Editing an antibody Fv against a Xenorhabdus bacteriophage protein

An arginine on a surface loop marked the binding site on the target, a bacteriophage protein from Xenorhabdus: it formed salt bridges with both the heavy chain (HC) and the light chain (LC) of the starting antibody Fv. However plausible they seem, all the structures and binding effects described here were computed, not measured.

Target sequence: MINERLIFTETELSEFNDLMINSFLAQKLNLPLSGNARIWFAGEVDVQLKDGTKFDFNDPNIALPLIVKNKINIDHRESIKVGALASLSGFQHISAVDKAPVRAAMKVLLMMDRIEL

Starting design: VH: DVQLQESGPSLVKPSQTLSLTCSVTGDSITSHAWSWIRKFPGNRLEYMGYVLTDRYSDYNPSLKSRISITRDTSKNQYYLDLNSVTTEDTATYYCANFEGQYWGQGTLVTVSA VL: DIVLTQSPATLSVTPGNSVSLSCRASQSVGSNLHWYQQKSHESPRLLIKAASTRMSGIPSRFSGSGSGTDFTLSINSVETEDFGMYFCQQTDSDVMTFGGGTKLEIK

Folding the sequences together gives this model.
């Protein structure tokens, strides 16, 4: 099911901190959040799930499966002066630049209609 | 460092729209989600809602038919519009960031004919 | 809506003594319970977030405990500047709610 409130533009995403990114990724994945979606603003950077585990894209064990499963390209070419360009494979207009390559990939996930874990 | 200041009318007539402004200094408005909370006579607090982005706001369902919370990043301000007020909307209105770390002084709004 | 019931409504204490303030939720809120202080003519001040995490700058005599439905704010050795209103807030549900408050006053 597509929830359009969970599809963001690159301009909107440029305002997001890591907590916002983690919170919306967890919602977009329909993860069993501790409490409802609003509790993610009470946390620091990560989001807590009902089983007590944390969701934090800065953890490679969280981020890498998402990147691979959703076929996100990460491009480090010299023409990209700071960080990396992430893009959806086959849909290059769905893309983001960030100084942190993994954050760029997470932003692409938040631009997509749906994502898989 | 971060400071918030409410502004707007102190008296509003029934059926009119209550419009308040929160001016934010010390940080960009894009750094937080921003809330309105009100305190009724008798010390009852009510969370009214918040704005996160130009397109993402969420409201207390009891108010959803008549509330709007918006922001203007160029002025570093965010706003409350509450339509069709009654005397039961008389309260002190506070702006605050979502996490409750920073609060304005509060502004008393009286709804009276 | 999740109802938060604070007790007692008024708590009279002699400075130097310790007190506990209760907040009960009508359903589990996990640890998504926060404590505010509001003194006369001031805005609310966040003391404790997420049941037990003391905010920066809050004196160590304040502590929070509990989870689920039963929460306690403890003030060890109450000082004269501690008198005022105390509110709990839950942020577990879409409709975030406050308790009715406890007034802490000098005995």
């Amino acid at each position: 099911m597509i929830n359009e409130r969970l599809i963001f533009t690159e301009t909107e995403l440029s305002e997001f901190n890591d907590l916002m990114i983690n919170s919306f990724l967890a919602q977009k994945l329909n993860l069993p959040l501790s409490g409802n979606a609003r509790i993610w603003f009470a946390g620091e950077v990560d989001v807590q799930l009902k089983d007590g585990t944390k969701f934090d894209f800065n953890d490679p064990n969280i981020a890498l499966p998402l990147i691979v499963k959703n076929k996100i390209n990460i491009d480090h070419r010299e023409s990209i002066k700071v960080g990396a360009l992430a893009s959806l494979s086959g849909f290059q207009h769905i893309s983001a630049v960030d100084k942190a390559p993994v954050r760029a990939a997470m932003k692409v996930l938040l631009m997509m209609d749906r994502i898989e874990l | 460092d971060v400071q918030l200041q409410e502004s707007g009318p102190s008296l509003v007539k029934p059926s009119q729209t209550l419009s308040l402004t929160c001016s934010v200094t010390g940080d960009s408005i894009t750094s937080h989600a921003w809330s309105w909370i009100r305190k009724f006579p008798g010390n009852r607090l009510e969370y009214m809602g918040y704005v996160l982005t130009d397109r993402y706001s969420d409201y207390n369902p009891s108010l959803k038919s008549r509330i709007s919370i918006t922001r203007d990043t160029s002025k570093n301000q965010y706003y409350l519009d509450l339509n069709s007020v009654t005397t039961e909307d008389t309260a002190t209105y506070y702006c605050a960031n979502f996490e409750g770390q920073y609060w304005g002084q509060g502004t008393l709004v009286t709804v009276s004919a | 809506d999740i109802v938060l019931t604070q007790s007692p409504a008024t708590l009279s204490v002699t400075p130097g003594n310790s007190v506990s303030l209760s907040c009960r939720a009508s359903q589990s809120v996990g640890s998504n319970l926060h404590w505010y202080q509001q003194k006369s003519h001031e805005s609310p001040r966040l003391l404790i977030k997420a049941a037990s995490t003391r905010m920066s700058g809050i004196p160590s005599r304040f502590s929070g405990s509990g989870s689920g439905t039963d929460f306690t704010l403890s003030i060890n050795s109450v000082e004269t500047e501690d008198f005022g209103m105390y509110f709990c807030q839950q942020t577990d549900s879409d409709v975030m709610t406050f308790g009715g408050g406890t007034k802490l006053e000098i005995k």

Numbering runs sequentially along each chain and follows no antibody scheme. Antibody residues carry the label HC or LC, and unlabelled residues belong to the target. Each design was compared with its parent, the best design up to that point.

At the start, that arginine, Arg38, paired with HC Asp58 and LC Asp94. In CDR-H2, HC Leu52, HC Thr53 and HC Tyr56 covered a hydrophobic patch formed by Phe16, Met20 and Phe24. HC Glu99 rested against Phe41, and HC Arg71 in the framework formed a salt bridge with Glu15.

The first edit, HC F98L in CDR-H3, was predicted to be tolerated, with affinity about unchanged. The phenylalanine had made no lasting contact with the target, whereas the leucine packed against Ile39. Elsewhere, HC Asp58 gained a salt bridge with Arg5 and LC His34 met Phe41. These additions brought no clear benefit, and the starting design remained the parent.

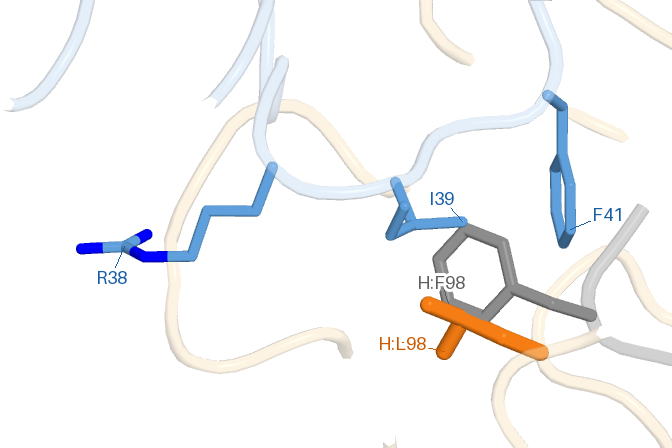
HC F98L, with the old side chain in gray, the new one in orange, and target residues Arg38, Ile39 and Phe41 in blue. Each close-up shows one of several predicted models, with close polar atoms joined by dashes; the text follows the consensus of the predictions, so the two can differ.

With HC F98N, predicted affinity rose. Where the phenylalanine had lacked a partner, the asparagine hydrogen-bonded to the backbone of Arg38. HC Tyr50 also gained a hydrogen bond to Arg38, and HC Thr53 one to Glu12, although some CDR-H2 packing on Met20 and Phe24 was lost. Since leucine had made little difference, the loop's backbone seemed to favor a polar partner here. This design became the parent.

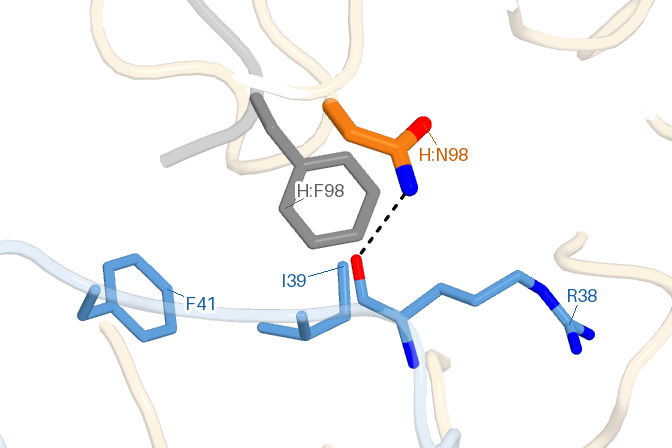
HC F98N beside target residues Arg38, Ile39 and Phe41.

LC D92Y, in CDR-L3, was predicted to be severely damaging. The aspartate had only grazed Gly35 and Asn36, while the tyrosine lay against Ser34 and Gly35 and made a main-chain hydrogen bond with Asn36. However, Arg38 lost its hydrogen bonds with HC Tyr50 and HC Asn98. The closer local fit may have come at the expense of the neighboring interface, and the edit was dropped.

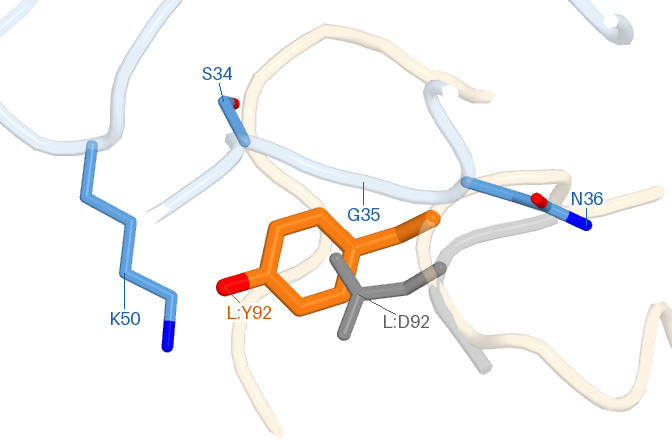
LC D92Y with target residues Ser34, Gly35, Asn36 and Lys50.

Predicted affinity fell with LC D94W, in the same loop. In this parent the aspartate only brushed Asn36. The tryptophan packed against Arg38, but the hydrogen bonds from HC Tyr50 to Arg38 and from HC Thr53 to Glu12 disappeared. An aromatic ring was apparently a poor exchange for a negative charge near the arginine, and the parent was kept.

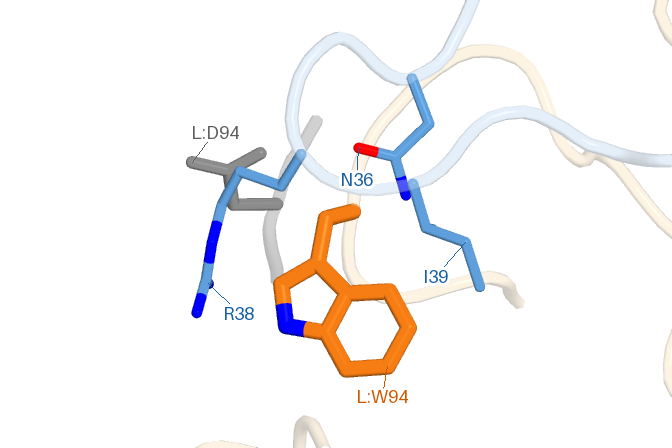
LC D94W near Asn36, Arg38 and Ile39 of the target.

The CDR-H2 edit HC D58Y was predicted to be damaging. It traded the aspartate's salt bridge with Arg5 for tyrosine packing on Arg38, and HC Tyr56 lost its hold on Arg5 as well. With target arginines on hand, this position probably needed charge more than added surface. The aspartate stayed.

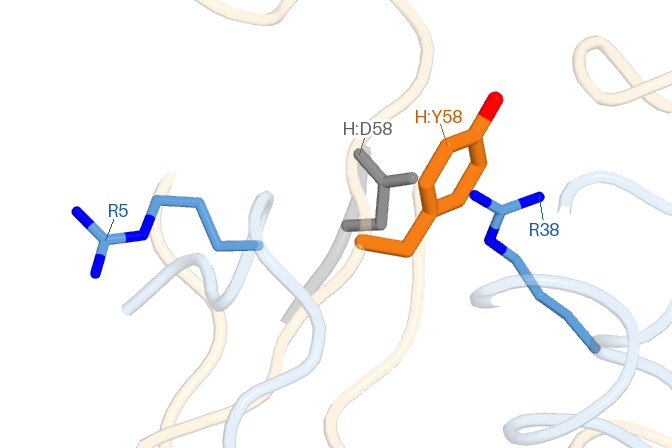
HC D58Y with the target's Arg5 and Arg38.

When HC A33V was made in CDR-H1, predicted affinity fell. The alanine had scarcely reached Trp40, and the valine packed against it. Yet HC Glu99 lost its contact with Ile39 and its hydrogen bond to the Trp40 backbone, bonding to the backbone of Ala42 instead. The branched side chain may have shifted the target loop relative to CDR-H3, and it was not retained.

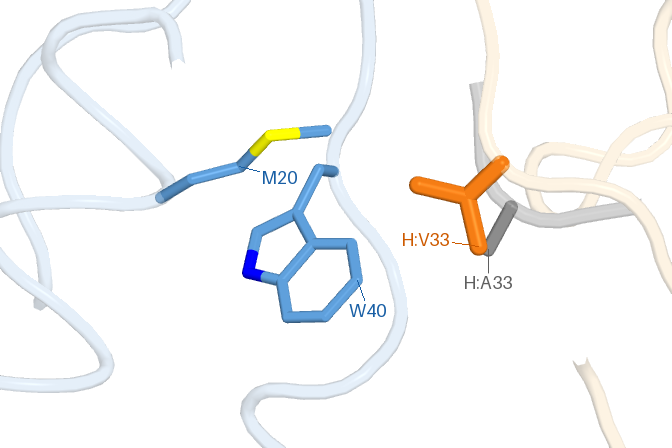
HC A33V alongside target residues Met20 and Trp40.

LC H34Y, in CDR-L1, was predicted to be damaging. The histidine had rested on Phe41, whereas the tyrosine found no stable contact. Farther away, HC Thr53 parted from Glu12 and HC Asp58 lost its salt bridge with Arg5. The larger ring probably could not fit where the imidazole had, and the histidine was kept.

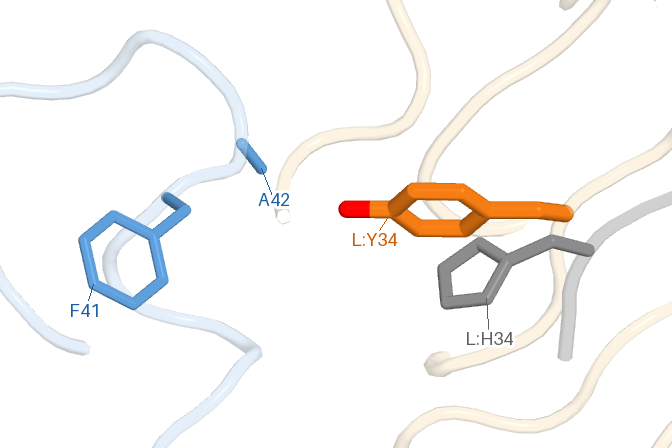
LC H34Y with Phe41 and Ala42 of the target.

LC G30E, also in CDR-L1, was predicted to be advantageous. Glycine had offered the target no steady contact, but the glutamate hydrogen-bonded to Ser34 and formed a salt bridge with Lys50. HC Ala33 and HC Tyr50 also settled against Trp40, although the latter gave up its hydrogen bond to Arg38. A long acidic side chain appeared well suited to reaching the lysine. The new parent carried HC F98N + LC G30E.

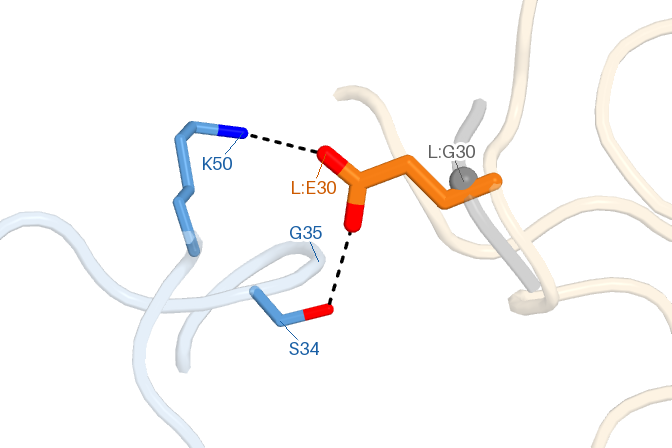
LC G30E with target residues Ser34, Gly35 and Lys50.

LC D94W was tried on this new parent, and predicted affinity fell. Here the aspartate's backbone had hydrogen-bonded to Arg38, while the tryptophan merely skimmed Asn36. HC Leu52 also lost contact with Phe16, and HC Glu99 lost its bond to the Trp40 backbone. The indole thus removed a charge without finding a surface to cover, and it was set aside.

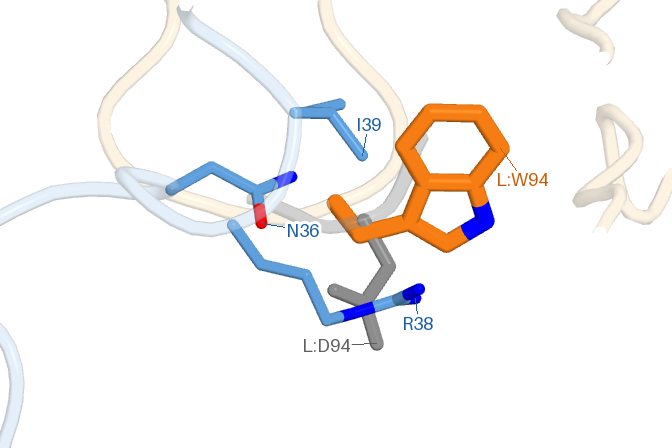
LC D94W shown with the target's Asn36, Arg38 and Ile39.

With HC T53R in CDR-H2, predicted affinity fell sharply. The threonine had hydrogen-bonded to Glu12 and packed against both it and Phe16. The arginine made a salt bridge with Glu12, touched Phe8 and bonded to the Arg5 backbone. However, neighboring HC Leu52 came away from Phe16 and Met20, and HC Tyr50 from Trp40. The new polar contacts probably could not repay the disturbed hydrophobic packing. The parent was unchanged.

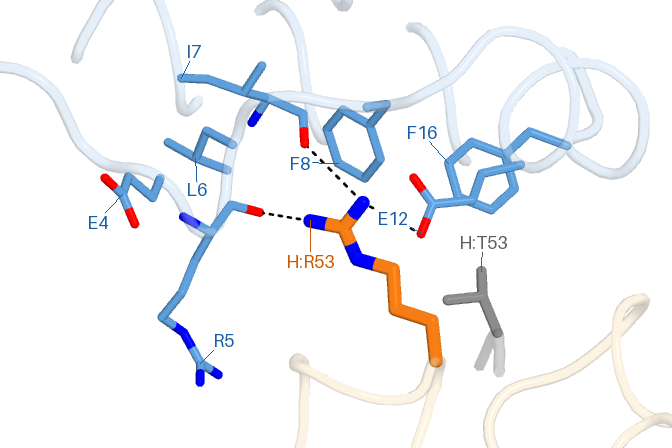
HC T53R among target residues including Arg5, Phe8, Glu12 and Phe16.

LC D92Y, now in the presence of LC Glu30, was predicted to be highly damaging. The tyrosine preserved the aspartate's main-chain hydrogen bond with Asn36 and added packing on Gly35 and a hydrogen bond to Lys50. Meanwhile, HC Thr53 lost its packing on Glu12 and HC Glu99 its bond to the Trp40 backbone. These changes did not readily explain so large a penalty. The edit was discarded.

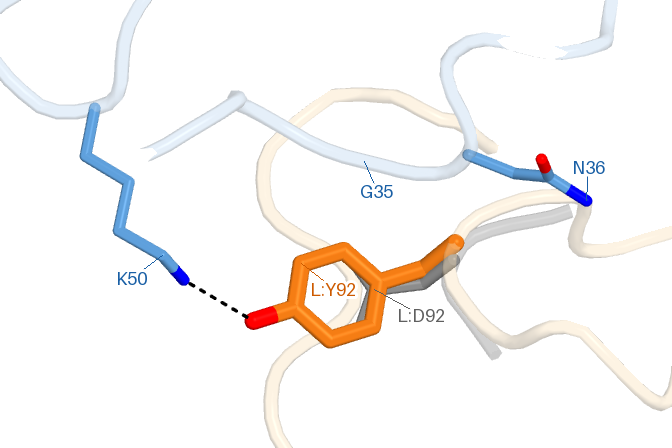
LC D92Y beside Gly35, Asn36 and Lys50 of the target.

Predicted affinity rose with HC E99S in CDR-H3. The glutamate had stretched along Ile39, Trp40 and Phe41 and hydrogen-bonded to the Trp40 backbone. Serine touched only Phe41, but HC Asn98 took over the backbone bond and the packing on Ile39 and Trp40. Shortening one side chain seemed to let its neighbor fit better, and may also have avoided burying a charge against hydrophobic residues. The edit joined the two already in the parent.

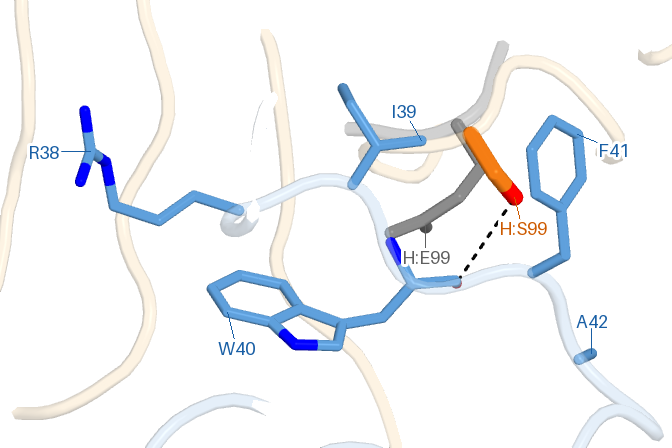
HC E99S with the target loop from Arg38 to Ala42.

At the same position, HC S99A was predicted to be tolerated, with no clear gain or loss. Alanine sat against Phe41 just as serine had, and the other contacts held. This suggested that small size mattered more than the hydroxyl group. The parent kept its serine.

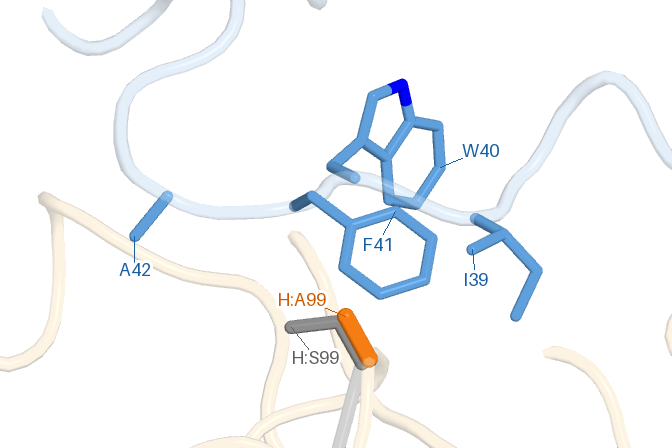
HC S99A with target residues Ile39, Trp40, Phe41 and Ala42.

HC L52S, in CDR-H2, was predicted to be damaging. The leucine had nestled among Phe16, Met20, Phe24 and Trp40, whereas the serine made only glancing contact with Arg38 and Trp40. HC Thr53 and HC Asp54 picked up some of the packing, but HC Thr53 lost Glu12 and HC Tyr50 lost Trp40. A small polar side chain presumably left the hydrophobic patch poorly filled, and the leucine remained.

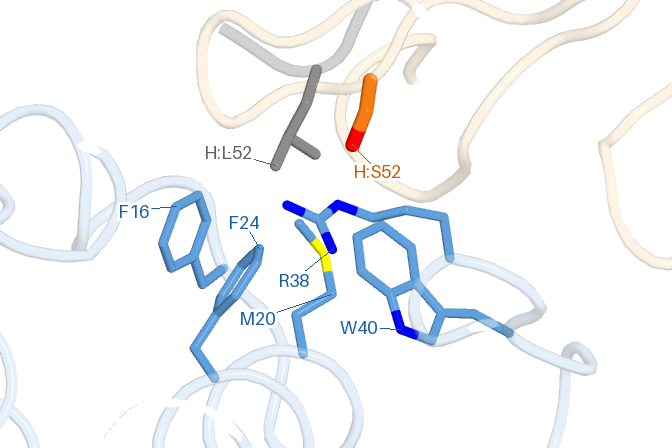
HC L52S amid the target's Phe16, Met20, Phe24, Arg38 and Trp40.

In the design carrying HC S99T, predicted affinity fell. Threonine kept the serine's contact with Phe41 and reached Trp40 too, but HC Asn98 lost its packing on Ile39 and Trp40 and its bond to the Trp40 backbone. Taken with glutamate, serine and alanine, this implied that a larger side chain here competed with the asparagine for room. Serine was retained.

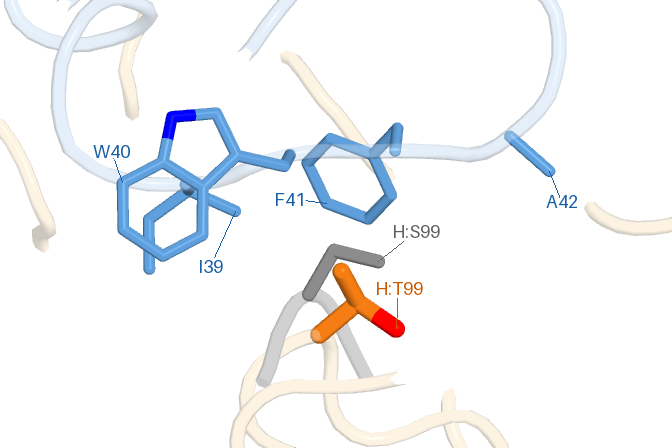
HC S99T next to target residues Ile39 through Ala42.

Back in CDR-H2, HC D58T was predicted to be damaging. In this parent the aspartate formed salt bridges with both Arg5 and Arg38, while the threonine only grazed Ile2 and Arg38. The bridge from LC Asp94 to Arg38 also vanished. Neither a large nor a small neutral residue had matched aspartate, which pointed to its charge as the useful feature. The edit was not carried forward.

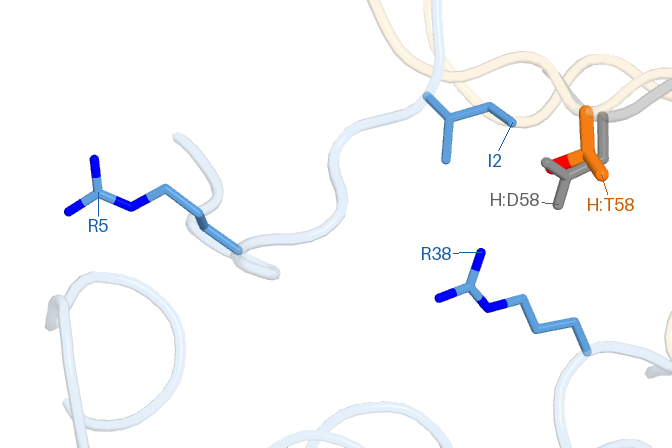
HC D58T with Ile2, Arg5 and Arg38 of the target.

Predicted affinity fell with LC D94N in CDR-L3. The aspartate had formed a salt bridge with Arg38, and the asparagine made only faint contact with Asn36. Because the two side chains are nearly the same size and no other contacts changed, loss of charge was the likeliest cause, in keeping with both tryptophan designs. The parent stood.

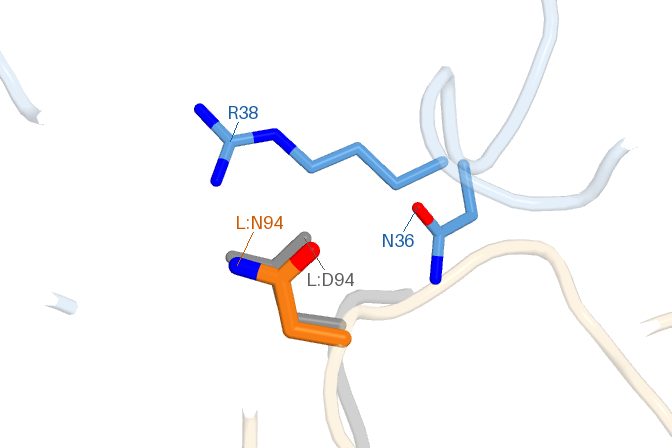
LC D94N with target residues Asn36 and Arg38.

The best design overall was therefore HC F98N + HC E99S + LC G30E. Its predicted affinity was far above that of the starting design, and its interface was modelled with confidence.

Final design: VH: DVQLQESGPSLVKPSQTLSLTCSVTGDSITSHAWSWIRKFPGNRLEYMGYVLTDRYSDYNPSLKSRISITRDTSKNQYYLDLNSVTTEDTATYYCANNSGQYWGQGTLVTVSA VL: DIVLTQSPATLSVTPGNSVSLSCRASQSVESNLHWYQQKSHESPRLLIKAASTRMSGIPSRFSGSGSGTDFTLSINSVETEDFGMYFCQQTDSDVMTFGGGTKLEIK

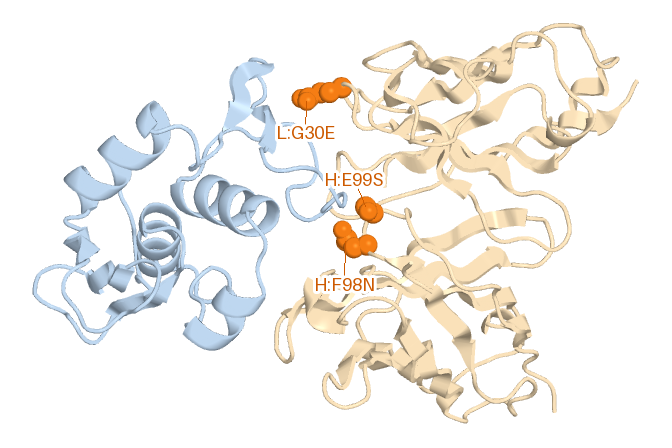
The whole final complex, with the target in pale blue, the antibody in pale orange, and the side chains from HC F98N + HC E99S + LC G30E as orange spheres.

The predictions favored a binder that combined hydrophobic packing with well-placed acids. HC position 52 called for a nonpolar side chain such as leucine against Phe16, Met20, Phe24 and Trp40. Around it, HC Asp58 paired with Arg5 and Arg38, LC Asp94 with Arg38, and LC Glu30 with Lys50. The loop from Arg38 to Phe41 was best served by asparagine at HC 98 to bond with its backbone, serine or alanine at HC 99 to leave room, and histidine at LC 34 against Phe41.

The predictions disfavored removing the charge at HC 58 or LC 94, making HC 52 small and polar, and putting threonine or glutamate at HC 99. They also disfavored the bulkier residues tried at HC 33, HC 53, LC 34 and LC 92, most strongly arginine at HC 53 and tyrosine at LC 92. On this target, a larger side chain often gained contacts of its own while its neighbors lost theirs.